Target, the protein with UniProt accession A3DCH1: NDLLYERTFDEGLCFPWHTCEDSGGKCDFAVVDVPGEPGNKAFRLTVIDKGQNKWSVQMRHRGITLEQGHTYTVRFTIWSDKSCRVYAKIGQMGEPYTEYWNNNWNPFNLTPGQKLTVEQNFTMNYPTDDTCEFTFHLGGELAAGTPYYVYLDDVSLYDP

Starting binder, a nanobody (VHH): QLQLVESGGGLVQPGGSLRLSCEASGFTFSSYAMNWYRQAPGKQRELVAFISSGGSTNYADSVKGRFTISRDNAKNTVYLQMNSLRPEDTAIYYCAKDRGTPWGSEDYWGKGTPVTVSS

Co-folded model of the target and the binder:
């Protein structure tokens, strides 16, 4: 059972994935064909201005409930046309902003020309929380020289 | 002080139209994405429509083709044009400034404007 409504983008749809701009960050999005992969589409974020903070540019999926005691599998493929970092997390979209998964607080490094596929498990040890989001931060010190693209595809939050 | 004020809700027959407005103050409106959410009785609040600072939009499948989000940065206002309304669109509609992060500003919500679709 997957908690994400939109996972592959292959039908040209991306809702509820959307962007966030804060503290001078600026970005936009589109669903695009993946070069060299007929029939495959991805969510493309355009990073236009990195802003002041890591969270100043985001792409995210809200409407997630994490149930206490459940072990989830997080999976996604992400890449960029420039060398940059991305901080991925699953956590509360409001105060106190508890992060339930965040790759042990480590950003992922993206290398141009290389897709990164991430697959990890985590167990929800906190009380059940219906205020969660899956988000990727790409602003501030994480960013490369703007403008550039970051692509997300085959994203999943699976509850076996 | 940050404020979001929704208006334009009301009672309407199925198939009718309403135009919701949300006037914003207390922040640089043109720099932020804006959202419309709705909450029906006994249900969780759900995202209905999104508009980026640059004007790109996204819609829930249940409203796609019927609802249109737009913004007027000169008036600090975001709109939701709702056409072909159905009884299942009955809800309180909330305008929201999109928030950055647990490390920054929290989401700001208006008080909401009720929409009732019934014959």
């Amino acid at each position: 059972n997957d908690l994400l409504y939109e996972r592959t983008f292959d039908e040209g749809l991306c809702f509820p994935w959307h962007t966030c701009e804060d503290s001078g960050g600026k970005c936009d999005f589109a669903v695009v064909d993946v070069p060299g992969e007929p029939g495959n589409k991805a969510f493309r974020l355009t990073v236009i201005d990195k802003g002041q903070n890591k969270w100043s540019v985001q792409m995210r999926h809200r409407g997630i409930t994490l149930e206490q005691g459940h072990t989830y599998t997080v999976r996604f493929t992400i890449w960029s046309d420039k060398s940059c970092r991305v901080y991925a997390k699953i956590g509360q979209m409001g105060e106190p902003y508890t992060e339930y998964w965040n790759n042990n607080w480590n950003p992922f490094n993206l290398t141009p020309g290389q897709k990164l596929t991430v697959e990890q498990n985590f167990t929800m040890n906190y009380p059940t929380d219906d205020t969660c989001e899956f988000t990727f931060h790409l602003g501030g010190e994480l960013a490369a020289g703007t403008p550039y693209y970051v692509y997300l595809d085959d994203v999943s939050l699976y509850d076996p | 002080q940050l404020q979001l004020v929704e208006s334009g809700g009301g009672l309407v027959q199925p198939g009718g139209s309403l135009r919701l407005s949300c006037e914003a103050s207390g922040f640089t409106f043109s720099s932020y994405a804006m959202n419309w959410y709705r909450q029906a009785p006994g249900k969780q609040r759900e995202l209905v429509a999104f508009i980026s600072s640059g004007g790109s939009t996204n819609y829930a499948d249940s409203v796609k083709g019927r609802f249109t989000i737009s913004r007027d940065n000169a008036k600090n206002t975001v709109y939701l044009q709702m056409n072909s309304l159905r009884p299942e669109d009955t809800a309180i509609y909330y305008c929201a400034k999109d928030r950055g992060t647990p490390w920054g500003s929290e989401d700001y919500w208006g008080k909401g404007t009720p929409v009732t679709v019934s014959s």

The target site combined strand residues, including H18 through E21, K26 through F29, R60 and H137, with loop residues such as Y5, L13, F15, W55, R62, M93 and Y97. It offered aromatic and aliphatic surfaces alongside charges of both signs. Positions are numbered sequentially along each chain, not by an antibody scheme.

All structures and outcomes were computed, and none was measured in an experiment. Each step mutated the current lead, initially the starting nanobody, which had no reliable predicted placement on the target.

## Step 1: positions 27 and 35

The binder mutations F to R at position 27 and N to G at position 35, both in CDR1, ranked just as poorly as the start. One traded an aromatic ring for a positive charge and the other removed an amide side chain. Neither design docked convincingly, so no contacts could be compared, and the pair was dropped.

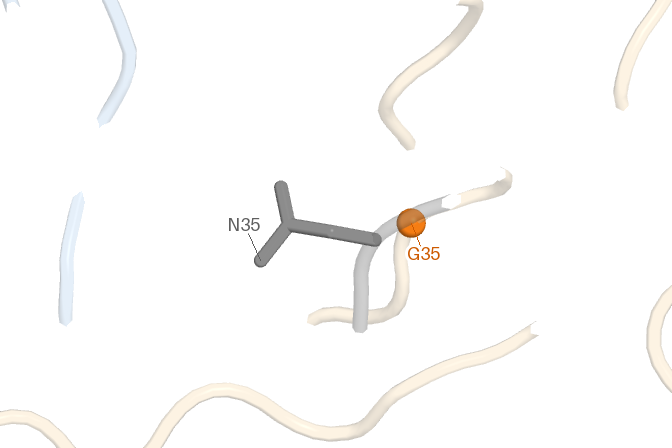
The binder's N to G mutation at position 35, with the old side chain gray and the new residue orange; target residues, otherwise blue, were too distant to draw. Here and below, any dashes link polar atoms that lie close in one sampled model; a bond that most other predictions lack is treated as absent in the text.

## Step 2: position 50

Changing F to S at position 50, in CDR2, left the poor ranking unchanged. With a small hydroxyl side chain in place of the ring, the nanobody's placement stayed uncertain, and the start remained the current lead.

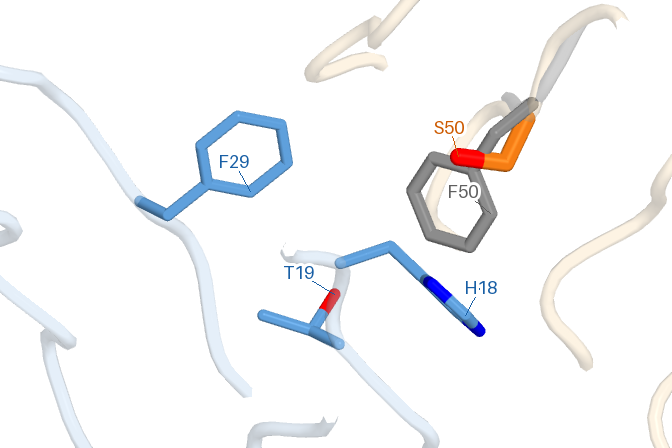
F to S at binder position 50, with target H18, T19 and F29.

## Step 3: position 100

In CDR3, G to L at position 100 scored neither above nor below the current lead. Leucine adds hydrophobic surface and restricts the backbone more than glycine, but no dependable binding mode emerged, and it was not kept.

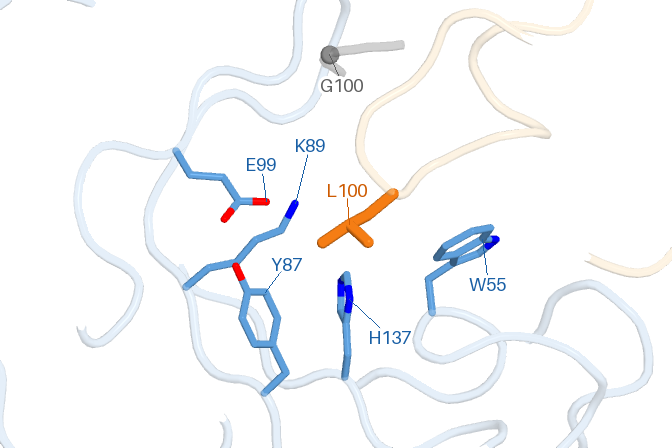
G to L at binder position 100, with the old binder overlaid on the new pose beside target W55, Y87, K89, E99 and H137.

## Step 4: position 35

The CDR1 mutation N to A at position 35 ranked as low as the start, yet it became the current lead. Replacing the amide side chain with a methyl group did not settle the pose, so A35 was carried forward without evidence of a benefit.

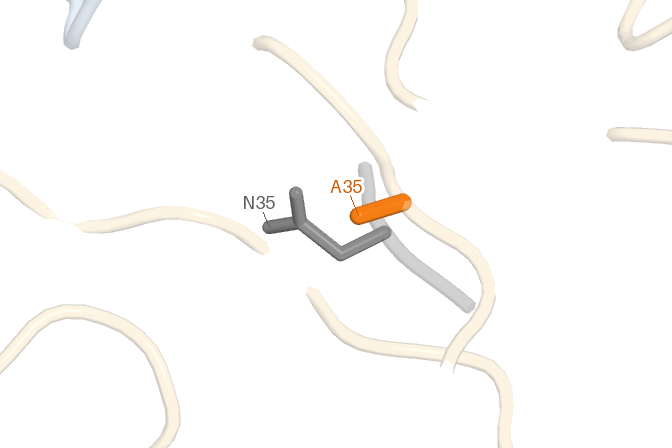
N to A at binder position 35, with no target residue near enough to draw.

## Step 5: positions 35 and 96

Combining A to G at position 35 with A to V at position 96, at the base of CDR3, left predicted binding unchanged and poor. One position lost bulk while the other gained it, and the complex remained ill defined. Both alanines stayed.

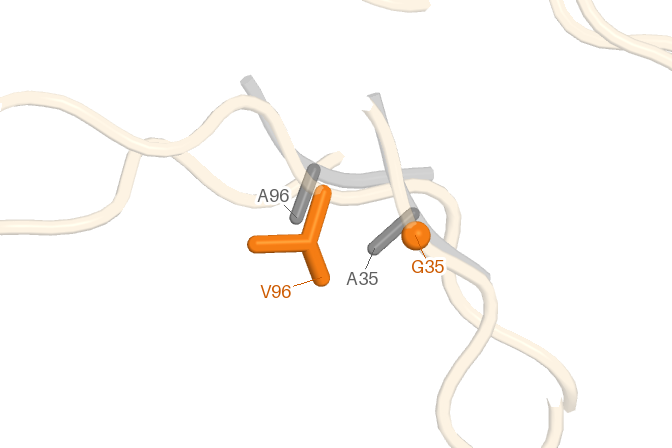
A to G at binder position 35 and A to V at position 96, with no target residue in drawing range.

## Step 6: positions 35 and 106

A to G at position 35, now with E to P at position 106 in CDR3, gave an equally low ranking. Proline removed a negative charge and would be expected to stiffen the loop, but there was still no trustworthy interface to interpret. Neither mutation was retained.

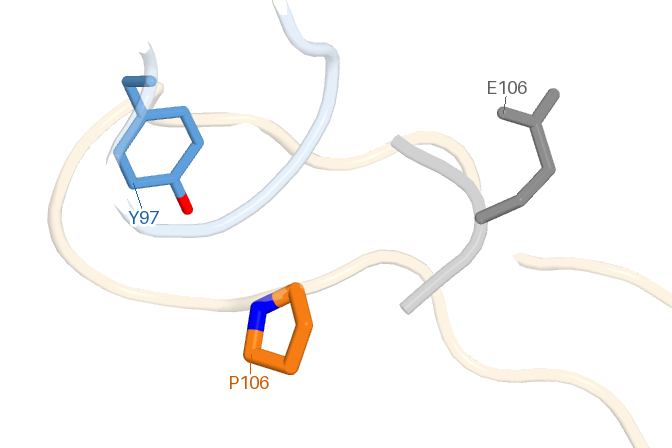
E to P at binder position 106, with the old binder superimposed on the new pose near target Y97.

## Step 7: positions 35, 101 and 103

Together, A to G at position 35, T to W at position 101 and W to Y at position 103 scored as poorly as the current lead. Extra aromatic surface in CDR3 was not enough to locate this variant on the target, and it was set aside.

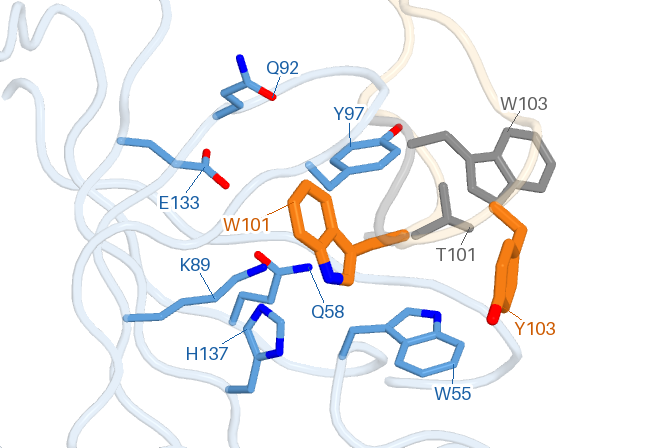
T to W at binder position 101 and W to Y at position 103, among target W55, Q58, K89, Q92, Y97, E133 and H137.

## Step 8: positions 33, 35 and 105

With A to S at position 33, A to S at position 35 and S to T at position 105, the design ranked about the same. CDR1 gained hydroxyl groups and CDR3 a methyl group, but the docking remained unresolved. The current lead still differed from the start only by A35.

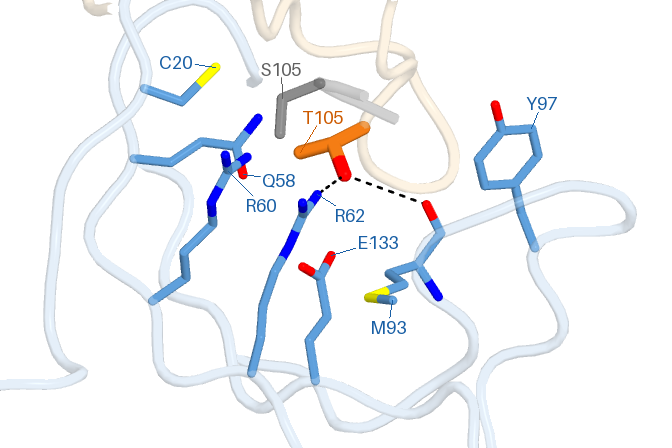
S to T at binder position 105, with the old binder overlaid on the new pose and target C20, Q58, R60, R62, M93, Y97 and E133.

## Step 9: position 61

The framework mutation D to Y at position 61 ranked better and was carried into the current lead. Where the aspartate version had lacked a credible pose, binder Y61 lay against target Y5, L13 and F15 and formed a hydrogen bond with target E6.

Tyrosine plausibly suited this patch because its ring could cover nonpolar surface while its hydroxyl could serve a polar partner. Aspartate would be costly to bury there and might be repelled by E6. As the only mutation, it could be credited with the gain, a reminder that useful positions can lie outside the CDRs.

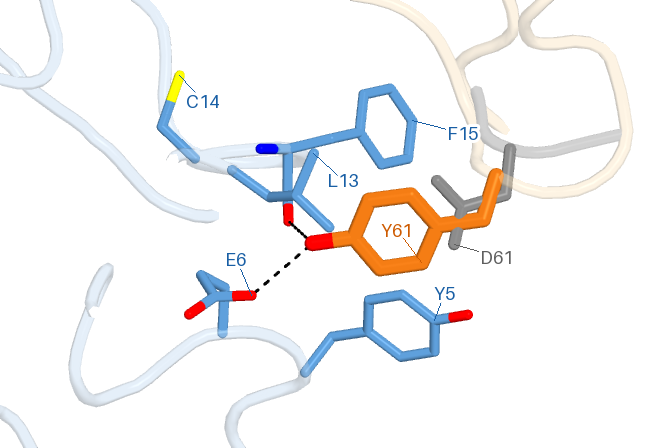
D to Y at binder position 61, with target Y5, E6, L13, C14 and F15.

## Step 10: positions 35, 52 and 61

A variant with A to G at position 35, S to T at position 52 and Y to D at position 61 scored far below the current lead and was discarded. Beforehand, binder S52 in CDR2 had hydrogen bonded to target D28, Y61 had covered its hydrophobic patch, and A35 had made no consistent contact. Afterward, the nanobody could no longer be placed reliably.

Losing the tyrosine was the likeliest cause, given step 9, although the other mutations could have contributed.

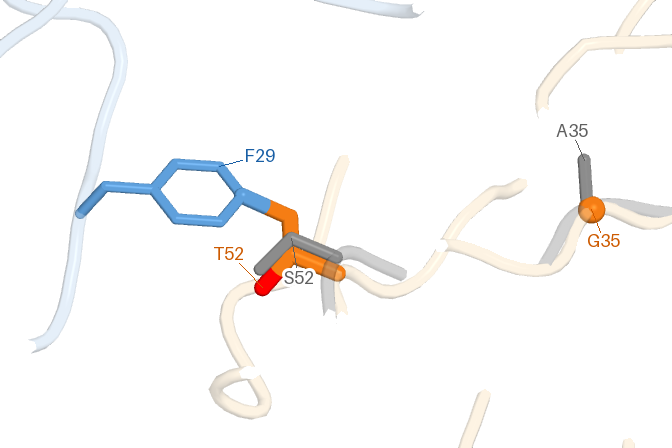
S to T at binder position 52 and A to G at position 35, with the old binder superimposed on the new pose and target F29.

## Step 11: positions 35, 61 and 106

After A to G at position 35, Y to D at position 61 and E to L at position 106, predicted binding was greatly reduced. Binder E106 had only grazed target E95 and Y97, and A35 had no stable partner, whereas Y61 had engaged target Y5, E6, L13 and F15. The pose again became uncertain when aspartate returned, which pointed to position 61 and left the leucine's own effect unknown. The current lead stood.

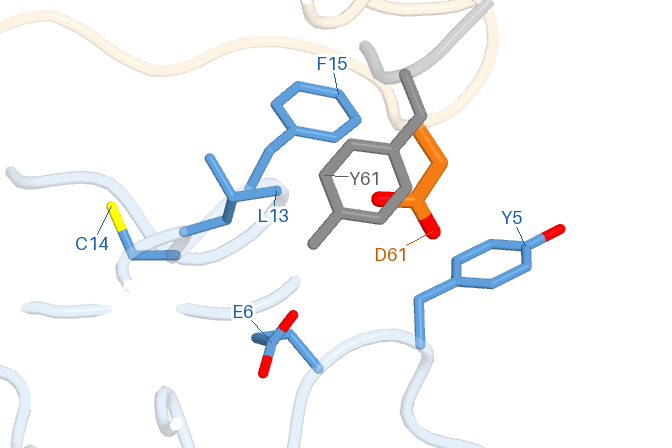
Y to D at binder position 61, beside target Y5, E6, L13, C14 and F15.

## Step 12: positions 33 and 58

A to S at position 33 and N to T at position 58 improved predicted binding, and both entered the current lead. In CDR1, A33 had made only glancing contact with target E21, while S33 hydrogen bonded to it, a natural pairing of hydroxyl and carboxylate. In CDR2, N58 had rested against target C14, F15 and F29 and hydrogen bonded to the backbone of F15 and W17. T58 kept only the F29 contact.

Elsewhere, binder T101 gained packing against target W55, and binder P102 against target Y97. A small shift in seating may have exchanged CDR2 contacts for a better CDR3 fit, but neither mutation was tested alone.

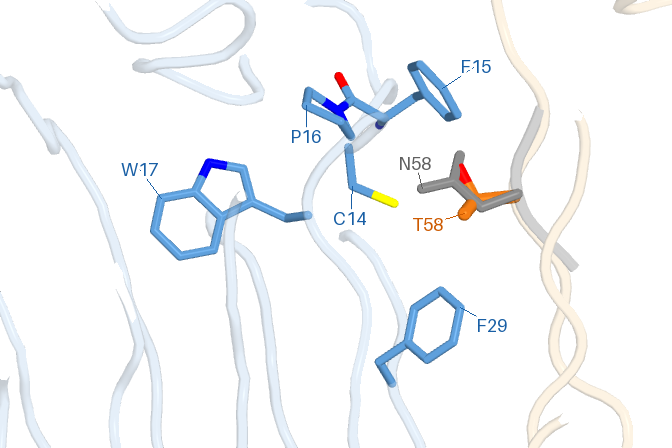
N to T at binder position 58, with target C14, F15, P16, W17 and F29.

## Step 13: positions 35 and 105

Pairing A to G at position 35 with S to T at position 105 left the ranking roughly level. Position 35 had no persistent target contact either way. Binder S105 had hydrogen bonded to target D22, whereas T105 bonded through its backbone to target Y97.

Binder R99 also lost its packing against target M93 and its hydrogen bond to that residue's backbone, but escaped a close approach to the positive target R62. These changes may have offset one another. The mutations were not adopted.

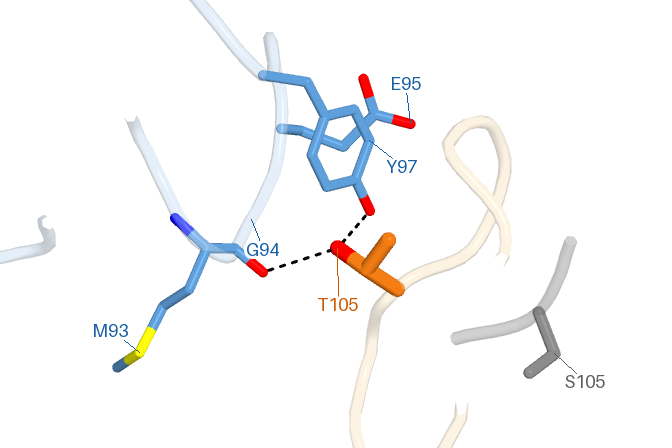
S to T at binder position 105, with the old binder overlaid on the new pose near target M93, G94, E95 and Y97.

## Step 14: positions 50 and 100

F to W at position 50 with G to S at position 100 ranked far worse, so the current lead was kept. Binder F50 had sat against target H18, T19 and F29, and G100 had lightly brushed target C20, D22 and Q58. The variant had no dependable pose. Tryptophan may have been too bulky, or serine may have disturbed a loop shape that needed glycine; the paired test could not distinguish these.

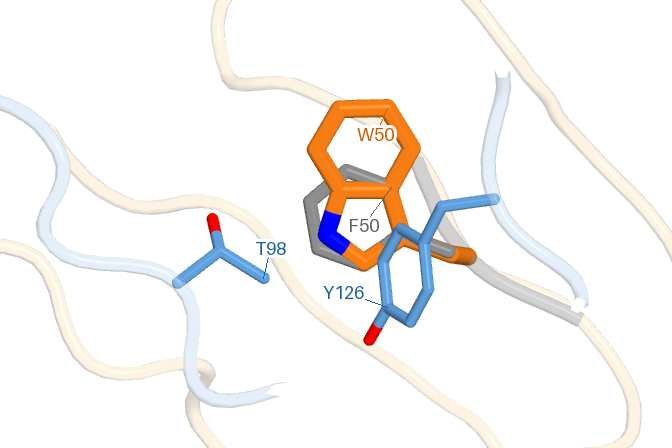
F to W at binder position 50, with the old binder superimposed on the new pose and target T98 and Y126.

## The design and its interface

The best design overall came from step 12: QLQLVESGGGLVQPGGSLRLSCEASGFTFSSYSMAWYRQAPGKQRELVAFISSGGSTTYAYSVKGRFTISRDNAKNTVYLQMNSLRPEDTAIYYCAKDRGTPWGSEDYWGKGTPVTVSS

It carried S33, A35, T58 and Y61 and ranked far better than the start, with moderate confidence in its predicted interface.

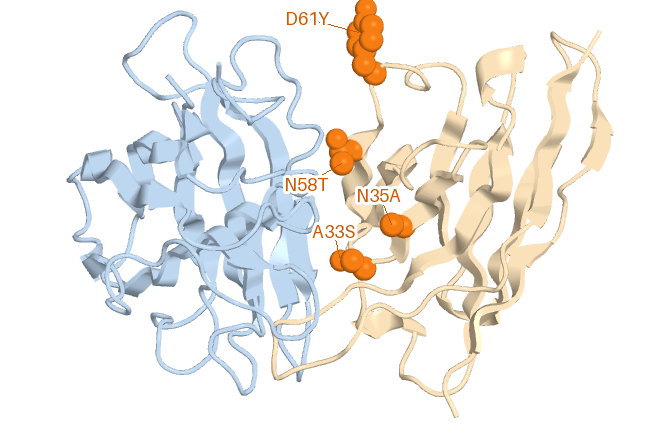
The whole final complex, with the target pale blue, the binder pale orange and side chains that differ from the start as orange spheres.

The predictions favored nonpolar framework surface facing target L13 and F15. Tyrosine at binder position 61 gave the only isolated gain, although in the final model the contacts there came from binder L47, A60 and K64, leaving the tyrosine's lasting role uncertain. Nearby, binder F50, S56 and T58 covered target F29.

Small hydroxyl side chains appeared to suit the target's acids: binder S33 and S53 bonded to E21, S52 and S56 to D28, and S105 to D22. In CDR3, acidic D98 and D107 formed salt bridges with target R60 and R62, respectively, while T101 and W103 packed against target W55 and P102 against Y97. Most of these preferences rested on modelled contacts alone.

The predictions argued against aspartate at position 61 and against enlarging positions 50 and 100 together, while glycine at position 35 offered no evident gain. They favored keeping Y61, F50 and G100, pairing S33 with T58, and meeting the target's rings with nonpolar surface and its charges with hydroxyls or opposite charges.